Biochemist: What is the target, and where does the binder sit?

Structural biologist: It is a phage-related protein from Pseudomonadota, possibly a single domain of it. The site is a helical surface with charged and hydrophobic side chains, bordered by strands and loops. All structures and outcomes here are computed, with binding predicted from a model's score for the interface and never measured.

Biochemist: The target sequence is MKKISAHFFKTDSGNQPVKEWLLMLGDPDKKIIGQDIKSIEFGWPRDYQPPTLVKNLHGKVNEVRSNISDGRIARVLFAVIDQKMVLLHGFVKKSQKTPKADLDLAKSRLRDYERG

The starting binder, a nanobody, is QVQLQESGGGLVQPGGSLRLSCAASGSLLLHSIAGWYRQVPGKERELVATIFTRGITFFADSARGRFTISRGNAKNTVYLQMNNLKPEDTAVYYCWSDDDLFDEKDTWGQGTQVTVSS

Structure prediction before any mutation:
């Protein structure tokens, strides 16, 4: 049985930025990231393969790291609220460290989500 | 029209083994998350095992250690090997596949009966 269920964060204007970002990436990267996210639905909170698939960044904000095409690493920032895995922000980057701007965006979206 | 087809069910004594097979039309199972659910009449379907395209697997507690799940070599198939079967494993077993986050539409087979009884 799934432990949590993935949900796309929705902005006040109705946009779903992670969903739109995944669609822009297209296959095969979209499928790779999607399967990693779905594996977290089954393995939450600690049974990940590999164990480094998920990293806690700050408070409730976590990061899934997917090895996608051309040696790139995709990152999706999420929080788990009431058994929902809320997908807050997605990006591809070259550095190992999550940029402050991406983390701050995810934190802002989490605050928006929690206010309702 | 989908097309997951289970086989390998049947009647077996407690302690016995069965191997369920699931075949798909096209390339469905080559590129999707796949697994097995089971249903006892009057109850909801429950997860038994899941396998991801990269070989990651998950098992229900009731199946862990007794069942294994695998993909066929380069074939569009998924197998559930069930060992040390118990009467409580009696159910209809469904092959299941899920392709992406966006549709949330699952693909189900027709089901195959497994009966564990002396």
């Amino acid at each position: 049985m799934k432990k949590i269920s993935a949900h796309f964060f929705k902005t006040d204007s109705g946009n779903q930025p992670v969903k739109e970002w995944l669609l822009m990436l297209g296959d095969p990267d979209k499928k790779i990231i999607g399967q990693d996210i779905k594996s977290i639905e089954f393995g939450w909170p600690r049974d990940y393969q590999p164990p480094t698939l998920v990293k806690n960044l700050h408070g409730k904000v976590n990061e899934v790291r997917s090895n996608i095409s051309d040696g790139r690493i995709a990152r999706v920032l999420f929080a788990v609220i009431d058994q929902k895995m809320v997908l807050l922000h997605g990006f591809v980057k070259k550095s190992q460290k999550t940029p402050k701007a991406d983390l701050d965006l995810a934190k802002s979206r989490l605050r928006d989500y929690e206010r309702g | 029209q989908v097309q997951l087809q289970e086989s390998g069910g049947g009647l077996v004594q407690p302690g016995g083994s069965l191997r369920l097979s699931c075949a798909a039309s096209g390339s469905l199972l080559l590129h999707s998350i796949a697994g097995w659910y089971r249903q006892v009449p009057g109850k909801e379907r429950e997860l038994v095992a899941t396998i991801f395209t990269r070989g990651i697997t998950f098992f229900a507690d009731s199946a862990r250690g007794r069942f294994t799940i695998s993909r066929g070599n380069a074939k569009n198939t998924v197998y559930l090997q069930m060992n040390n079967l118990k009467p409580e494993d009696t159910a209809v077993y469904y092959c299941w596949s899920d392709d992406d986050l966006f549709d949330e539409k699952d693909t189900w087979g027709q089901g195959t009966q497994v009966t564990v009884s002396s």

Numbering is sequential along each chain, with no antibody scheme. What do Ser32Tyr and Ile33Glu do in the binder's CDR1?

Structural biologist: This variant ranks far lower than the start. Ser32 grazes target Gln35, and Ile33 packs against target Lys38. Glutamate might seem a natural partner for lysine, but no reliable pose emerges, and either substitution could be responsible.

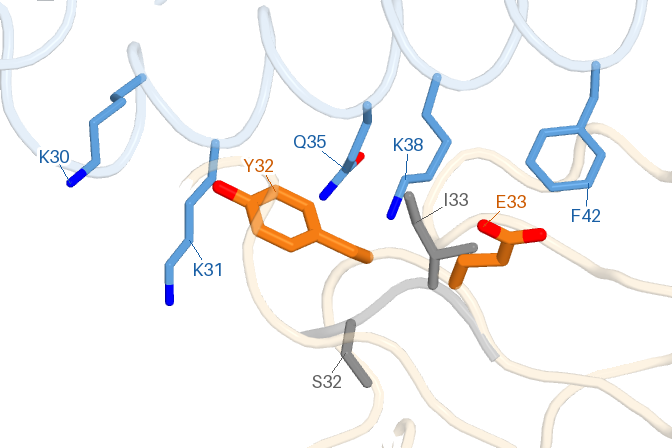
Ser32Tyr and Ile33Glu near target Gln35 and Lys38, with old side chains gray, new ones orange and target residues blue. Here and below, any dashes link polar atoms that lie close in one sampled model; only those that persist from model to model count as bonds in the text.

Biochemist: What about Phe52Val in CDR2, with Leu101Ile and Phe102Ile in CDR3?

Structural biologist: They are predicted to be damaging, and the pose is uncertain. Originally, Phe52 covers target Gln35, Lys38, Ser39 and Phe42, while Leu101 and Phe102 both reach target Phe8. Replacing both aromatic rings probably sacrifices buried surface.

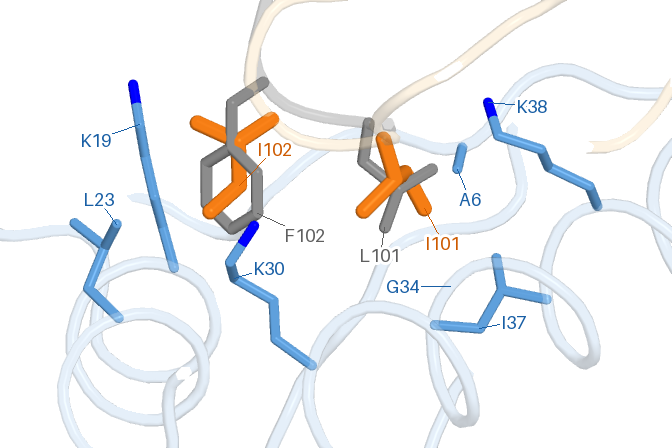
Leu101Ile and Phe102Ile near target Leu23, Lys30 and Ile37.

Biochemist: And Thr53Ser with Arg54Asn, both in CDR2?

Structural biologist: The pair is inferior by the score. Thr53 hydrogen-bonds to target Gln35, and Arg54 forms a salt bridge with target Asp36. Serine keeps a hydroxyl and asparagine gives up the charge, but without a dependable pose I cannot separate their effects.

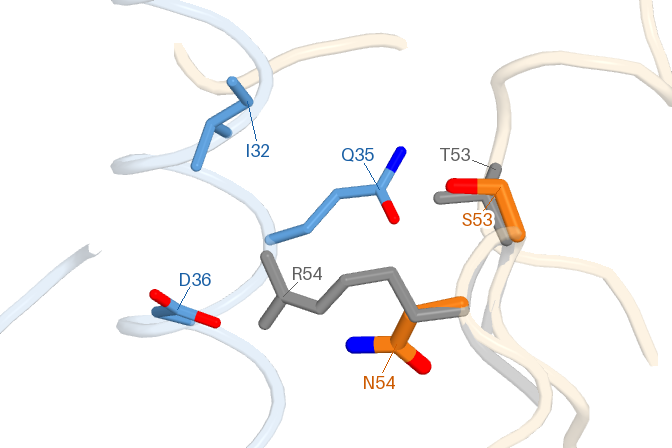
Arg54Asn and Thr53Ser laid onto the earlier pose, near target Gln35 and Asp36.

Biochemist: How does Phe102Met fare alone?

Structural biologist: It is predicted to bind more weakly, with no convincing pose. Phe102 nestles among target Phe8, Lys19, Leu22, Leu23 and Lys30. Methionine is also hydrophobic, so I infer that this patch prefers a broad, rigid ring to a flexible chain.

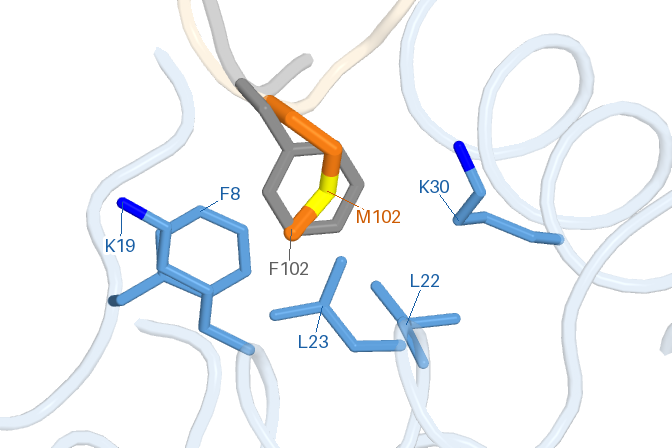
Phe102Met near target Phe8, Leu22 and Leu23.

Biochemist: Suppose CDR3 takes Asp100Lys and Phe102Ile.

Structural biologist: That variant ranks far lower and has no clear pose. Asp100 lies at the edge of target Lys38, so lysine could introduce repulsion, while isoleucine removes the ring from the hydrophobic patch. Both may contribute.

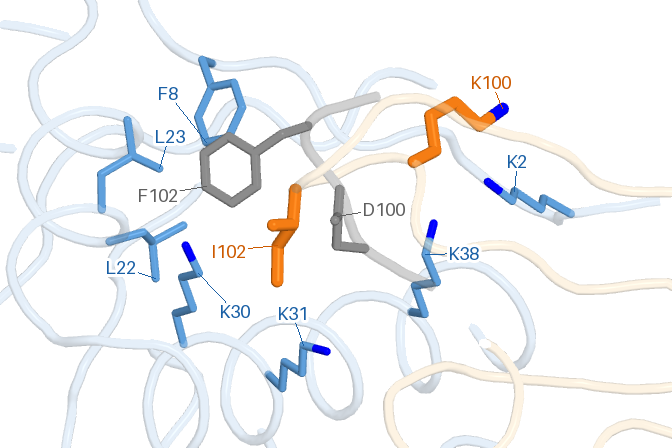
Phe102Ile and Asp100Lys near target Phe8, Leu22 and Lys38.

Biochemist: What does Asp100Gly do?

Structural biologist: It is predicted to bind more tightly and becomes the best design so far. Aspartate only brushes target Lys38, whereas glycine lies lightly along target Lys30, Lys31, Gly34, Gln35 and Lys38. Binder Phe102 gains target Gly34 and Ile37, although binder Thr57 loses its backbone hydrogen bond to target Gln49. Removing the side chain plausibly lets CDR3 settle against the helix.

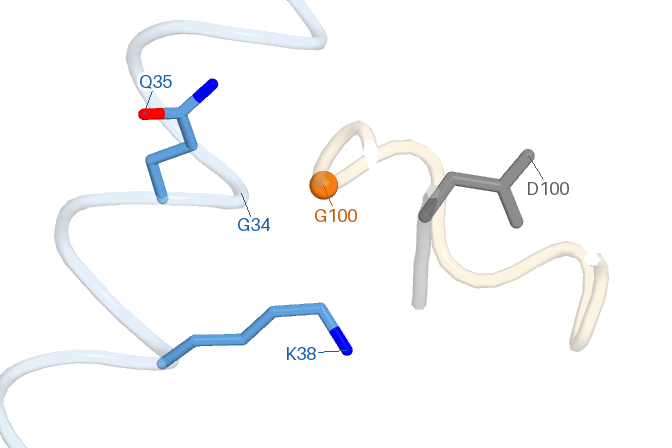
Asp100Gly beside target Gly34, Gln35 and Lys38.

Biochemist: On that background, what about Ser32Asn, Phe58Gly and Gly100Asn?

Structural biologist: Together they are predicted to be severely damaging, leaving no trustworthy pose. Ser32 has little contact to lose, but glycine at 58 removes the ring lying against target Ser39, Phe42 and Gly43. Asparagine at 100 may also crowd the helix.

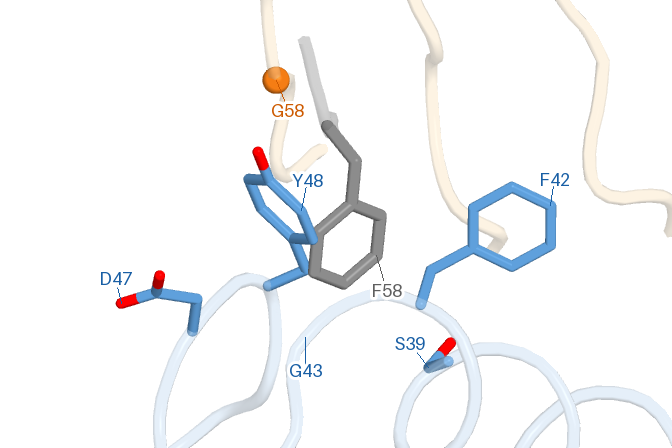
Phe58Gly near target Ser39, Phe42 and Gly43.

Biochemist: And Ile33Phe, Phe52Pro and Ile56Val?

Structural biologist: The variant is far inferior by the score, with an unresolved pose. Ile33 and Phe52 both rest on target Gln35 and Lys38, and Ile56 on target Gln49. A ring at 33 might crowd that space, and proline could distort CDR2, but neither is isolated.

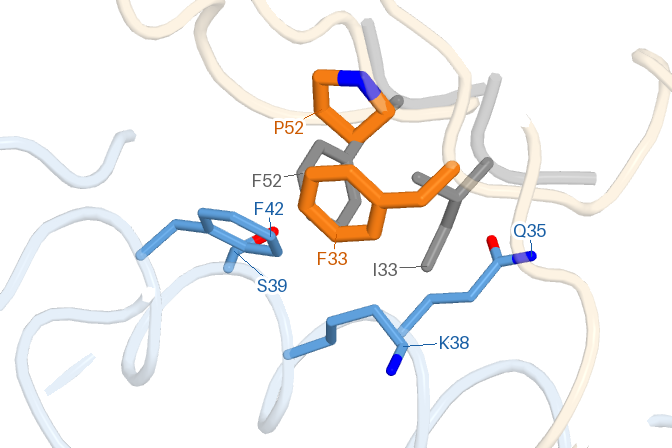
Ile33Phe and Phe52Pro near target Gln35, Lys38 and Phe42.

Biochemist: What happens with Thr57Arg in CDR2?

Structural biologist: It ranks lower than the best design so far. Neither side chain makes a lasting contact with the target. Binder Phe102 loses its packing against target Lys38, but the contacts do not explain that distant effect.

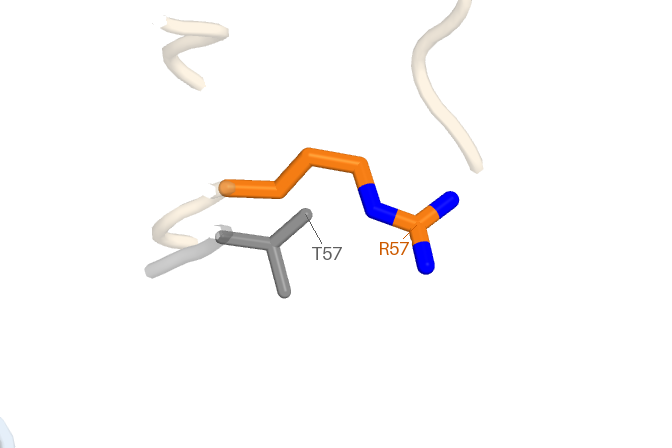
Thr57Arg, with no target residue close enough to be drawn.

Biochemist: How about Thr53His with Gly100Asp?

Structural biologist: Predicted binding is much weaker. His53 keeps hydrogen bonding to target Gln35 and adds packing, while Asp100 makes a backbone hydrogen bond to target Lys38. However, binder Phe102 gives up target Gly34 and Ile37 to binder Leu101. That undoes the arrangement seen with glycine, which I suspect outweighs the added bonds.

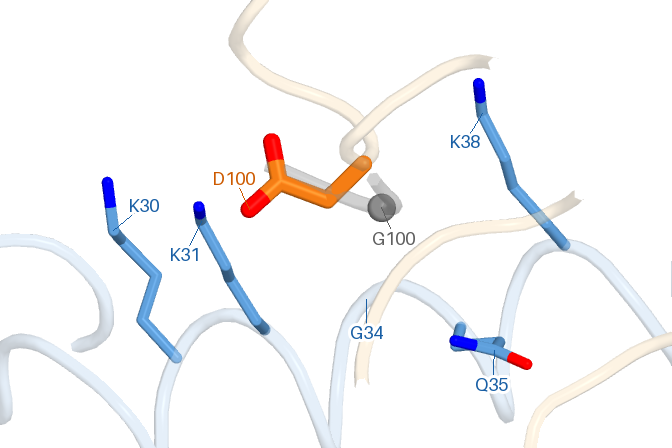
Gly100Asp beside target Gly34, Gln35 and Lys38.

Biochemist: What of Arg54Asn with Leu101Val?

Structural biologist: This pair is superior by the score and becomes the best design so far. Asn54 loses the salt bridge to target Asp36 and just skims target Gln49. Val101 keeps target Lys31 but releases Lys30. Meanwhile, binder Phe102 reaches target Ala6, and binder Asp103 pairs with target Lys19. The smaller valine may help CDR3 seat itself, though Arg54Asn could also contribute, despite ranking lower alongside Thr53Ser.

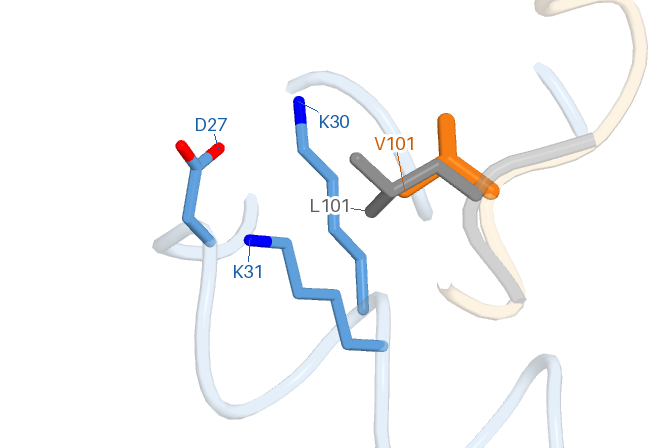
Leu101Val near target Asp27, Lys30 and Lys31.

Biochemist: With those carried forward, what does Phe58Val do?

Structural biologist: It is predicted to bind more weakly. Valine retains target Phe42 but loses Gly43, and the pose shifts. Binder His31 and Asn54 gain hydrogen bonds to target Lys31 and Asp36, respectively, while binder Thr50 loses target Phe42 and binder Ile56 loses target Gln49. The new bonds apparently fail to repay the lost packing.

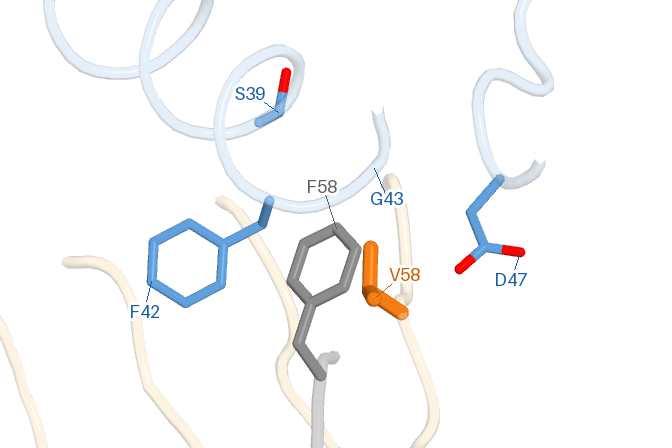
Phe58Val near target Phe42 and Gly43.

Biochemist: And Ile56Leu with Asp103Asn?

Structural biologist: That variant ranks lower. Ile56 packs against target Tyr48 and Gln49, whereas leucine makes only glancing contacts. Asn103 trades the salt bridge with target Lys19 for a backbone hydrogen bond to target Lys38. Either the looser fit or the lost charge could matter.

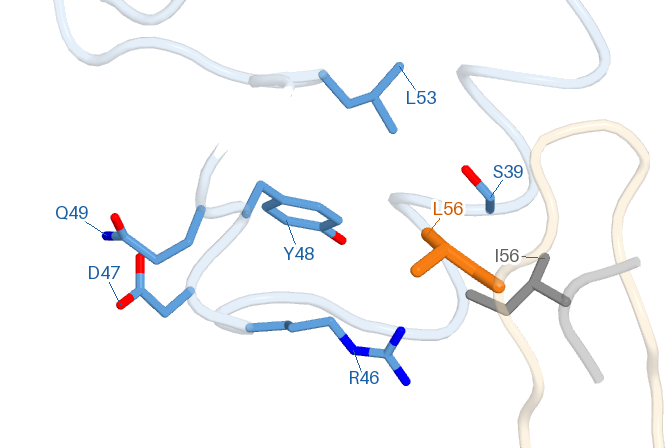
Ile56Leu near target Tyr48, Gln49 and Leu53.

Biochemist: What about Thr50Leu in CDR2 with Val101Trp?

Structural biologist: They are predicted to be highly damaging. Leu50 contacts target Phe42, as threonine does. Trp101 moves from target Lys31 onto Leu22, Leu23 and Lys30, while binder Phe102 loses target Ala6 and binder Asp103 loses its salt bridge. Tryptophan may be competing with its neighbor for the hydrophobic patch.

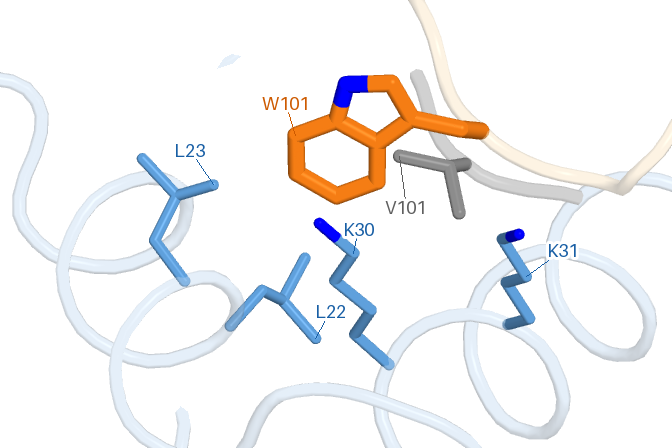
Val101Trp near target Leu22, Leu23 and Lys30.

Biochemist: How do Phe58Tyr and Gly100Asn fare?

Structural biologist: The variant ranks much lower, and no pose is dependable. Tyrosine adds a hydroxyl to the ring beside target Phe42 and Gly43, and asparagine adds bulk where glycine meets the helix. The latter fits the pattern at position 100, but tyrosine may share responsibility.

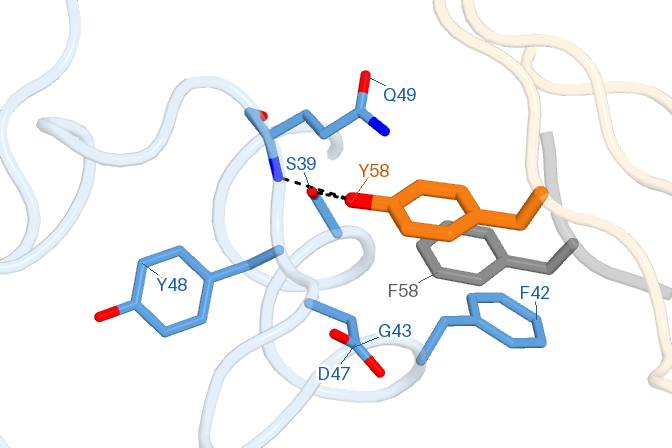
Phe58Tyr near target Phe42, Gly43 and Tyr48.

Biochemist: And Thr50Tyr, Val101Trp and Asp103Glu?

Structural biologist: By the score, they are far inferior. All enlarge residues already in contact: Thr50 with target Phe42, Val101 with target Lys31, and Asp103 with target Lys19. Crowding is plausible, but there is no reliable pose to confirm it.

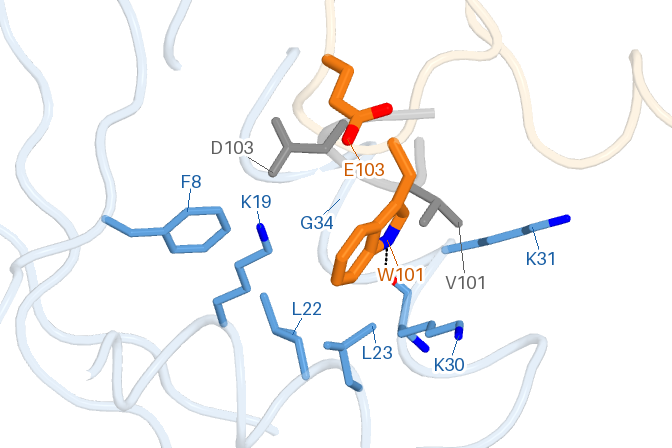
Val101Trp and Asp103Glu near target Lys19, Leu22 and Lys31.

Biochemist: What about Ile33Ala, Phe58Val and, in CDR3, Glu104Asn?

Structural biologist: The combination is predicted to be advantageous and becomes the best design so far. Ala33 exchanges packing against target Gln35 and Lys38 for a backbone hydrogen bond to Gln35. Val58 holds target Phe42, and Asn104 hydrogen-bonds to target Lys2, where glutamate has no stable partner. The pose shifts, again linking binder His31 to target Lys31 and binder Asn54 to target Asp36, while binder Leu47 and Thr50 leave target Phe42. Since Phe58Val alone ranks lower, one or both companions probably make the shift worthwhile.

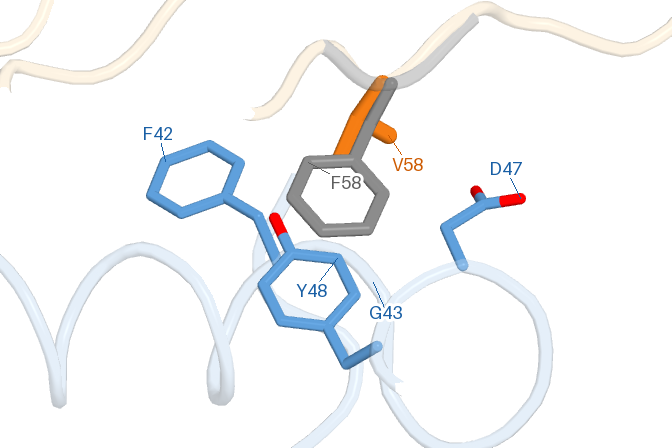
Phe58Val near target Phe42 and Gly43, with the old binder laid onto the new pose.

Biochemist: And Ile56Val on that design?

Structural biologist: It is predicted to be tolerated, ranking about the same, so Ile56 stays. Isoleucine rests against target Tyr48, Pro50 and Leu53. Valine keeps Pro50 and picks up target Ser39, perhaps an even exchange.

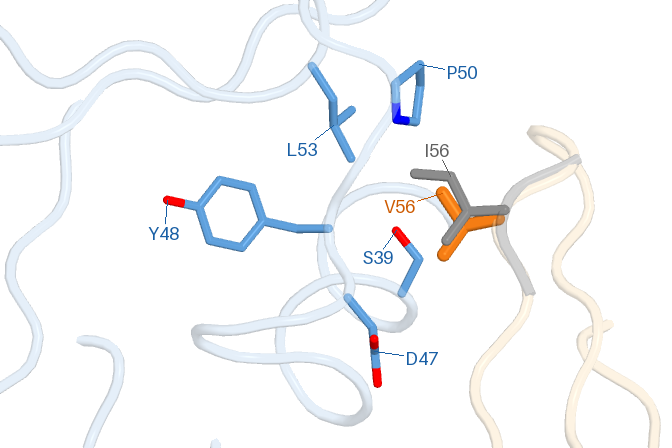
Ile56Val near target Ser39, Tyr48, Pro50 and Leu53.

Biochemist: Which design is best overall?

Structural biologist: The one carrying Ile33Ala, Arg54Asn, Phe58Val, Asp100Gly, Leu101Val and Glu104Asn. It ranks far higher than the start, and its interface is predicted with confidence.

Its sequence is QVQLQESGGGLVQPGGSLRLSCAASGSLLLHSAAGWYRQVPGKERELVATIFTNGITVFADSARGRFTISRGNAKNTVYLQMNNLKPEDTAVYYCWSDDGVFDNKDTWGQGTQVTVSS

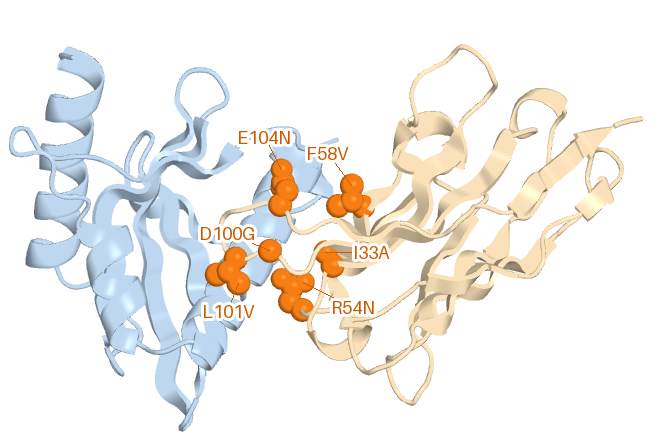
The whole final complex, with the target pale blue, the binder pale orange and side chains that differ from the start as orange spheres.

Biochemist: What does this target want from a binder?

Structural biologist: The predictions favor aromatic packing on two patches. Binder Phe102 sits among target Phe8, Leu22, Gly34, Ile37 and Leu87. Binder Phe52 covers target Lys38, Ser39 and Phe42, with binder Trp96 and Val58 also against Phe42. Isoleucine or valine at binder position 56 suits the loop around target Pro50.

Along the helix, they favor small residues and polar partners. Binder Gly100 and Ala33 make backbone hydrogen bonds to target Gln35, and a compact Val101 rests on target Lys30 and Lys31. Binder Asp98 and Asp99 form salt bridges with target Lys38 and Lys31, respectively. Binder Asn54 hydrogen-bonds to target Asp36 and Ser39, and binder Asn104 to target Lys2.

They disfavor replacing the binder's Phe102 or putting a side chain at 100. Losing Phe52, enlarging 50 and placing tryptophan at 101 also look unfavorable, though these appear only in combinations. Valine at 58 is favored only alongside its companion substitutions, so each substitution needs judging in the context of the whole interface.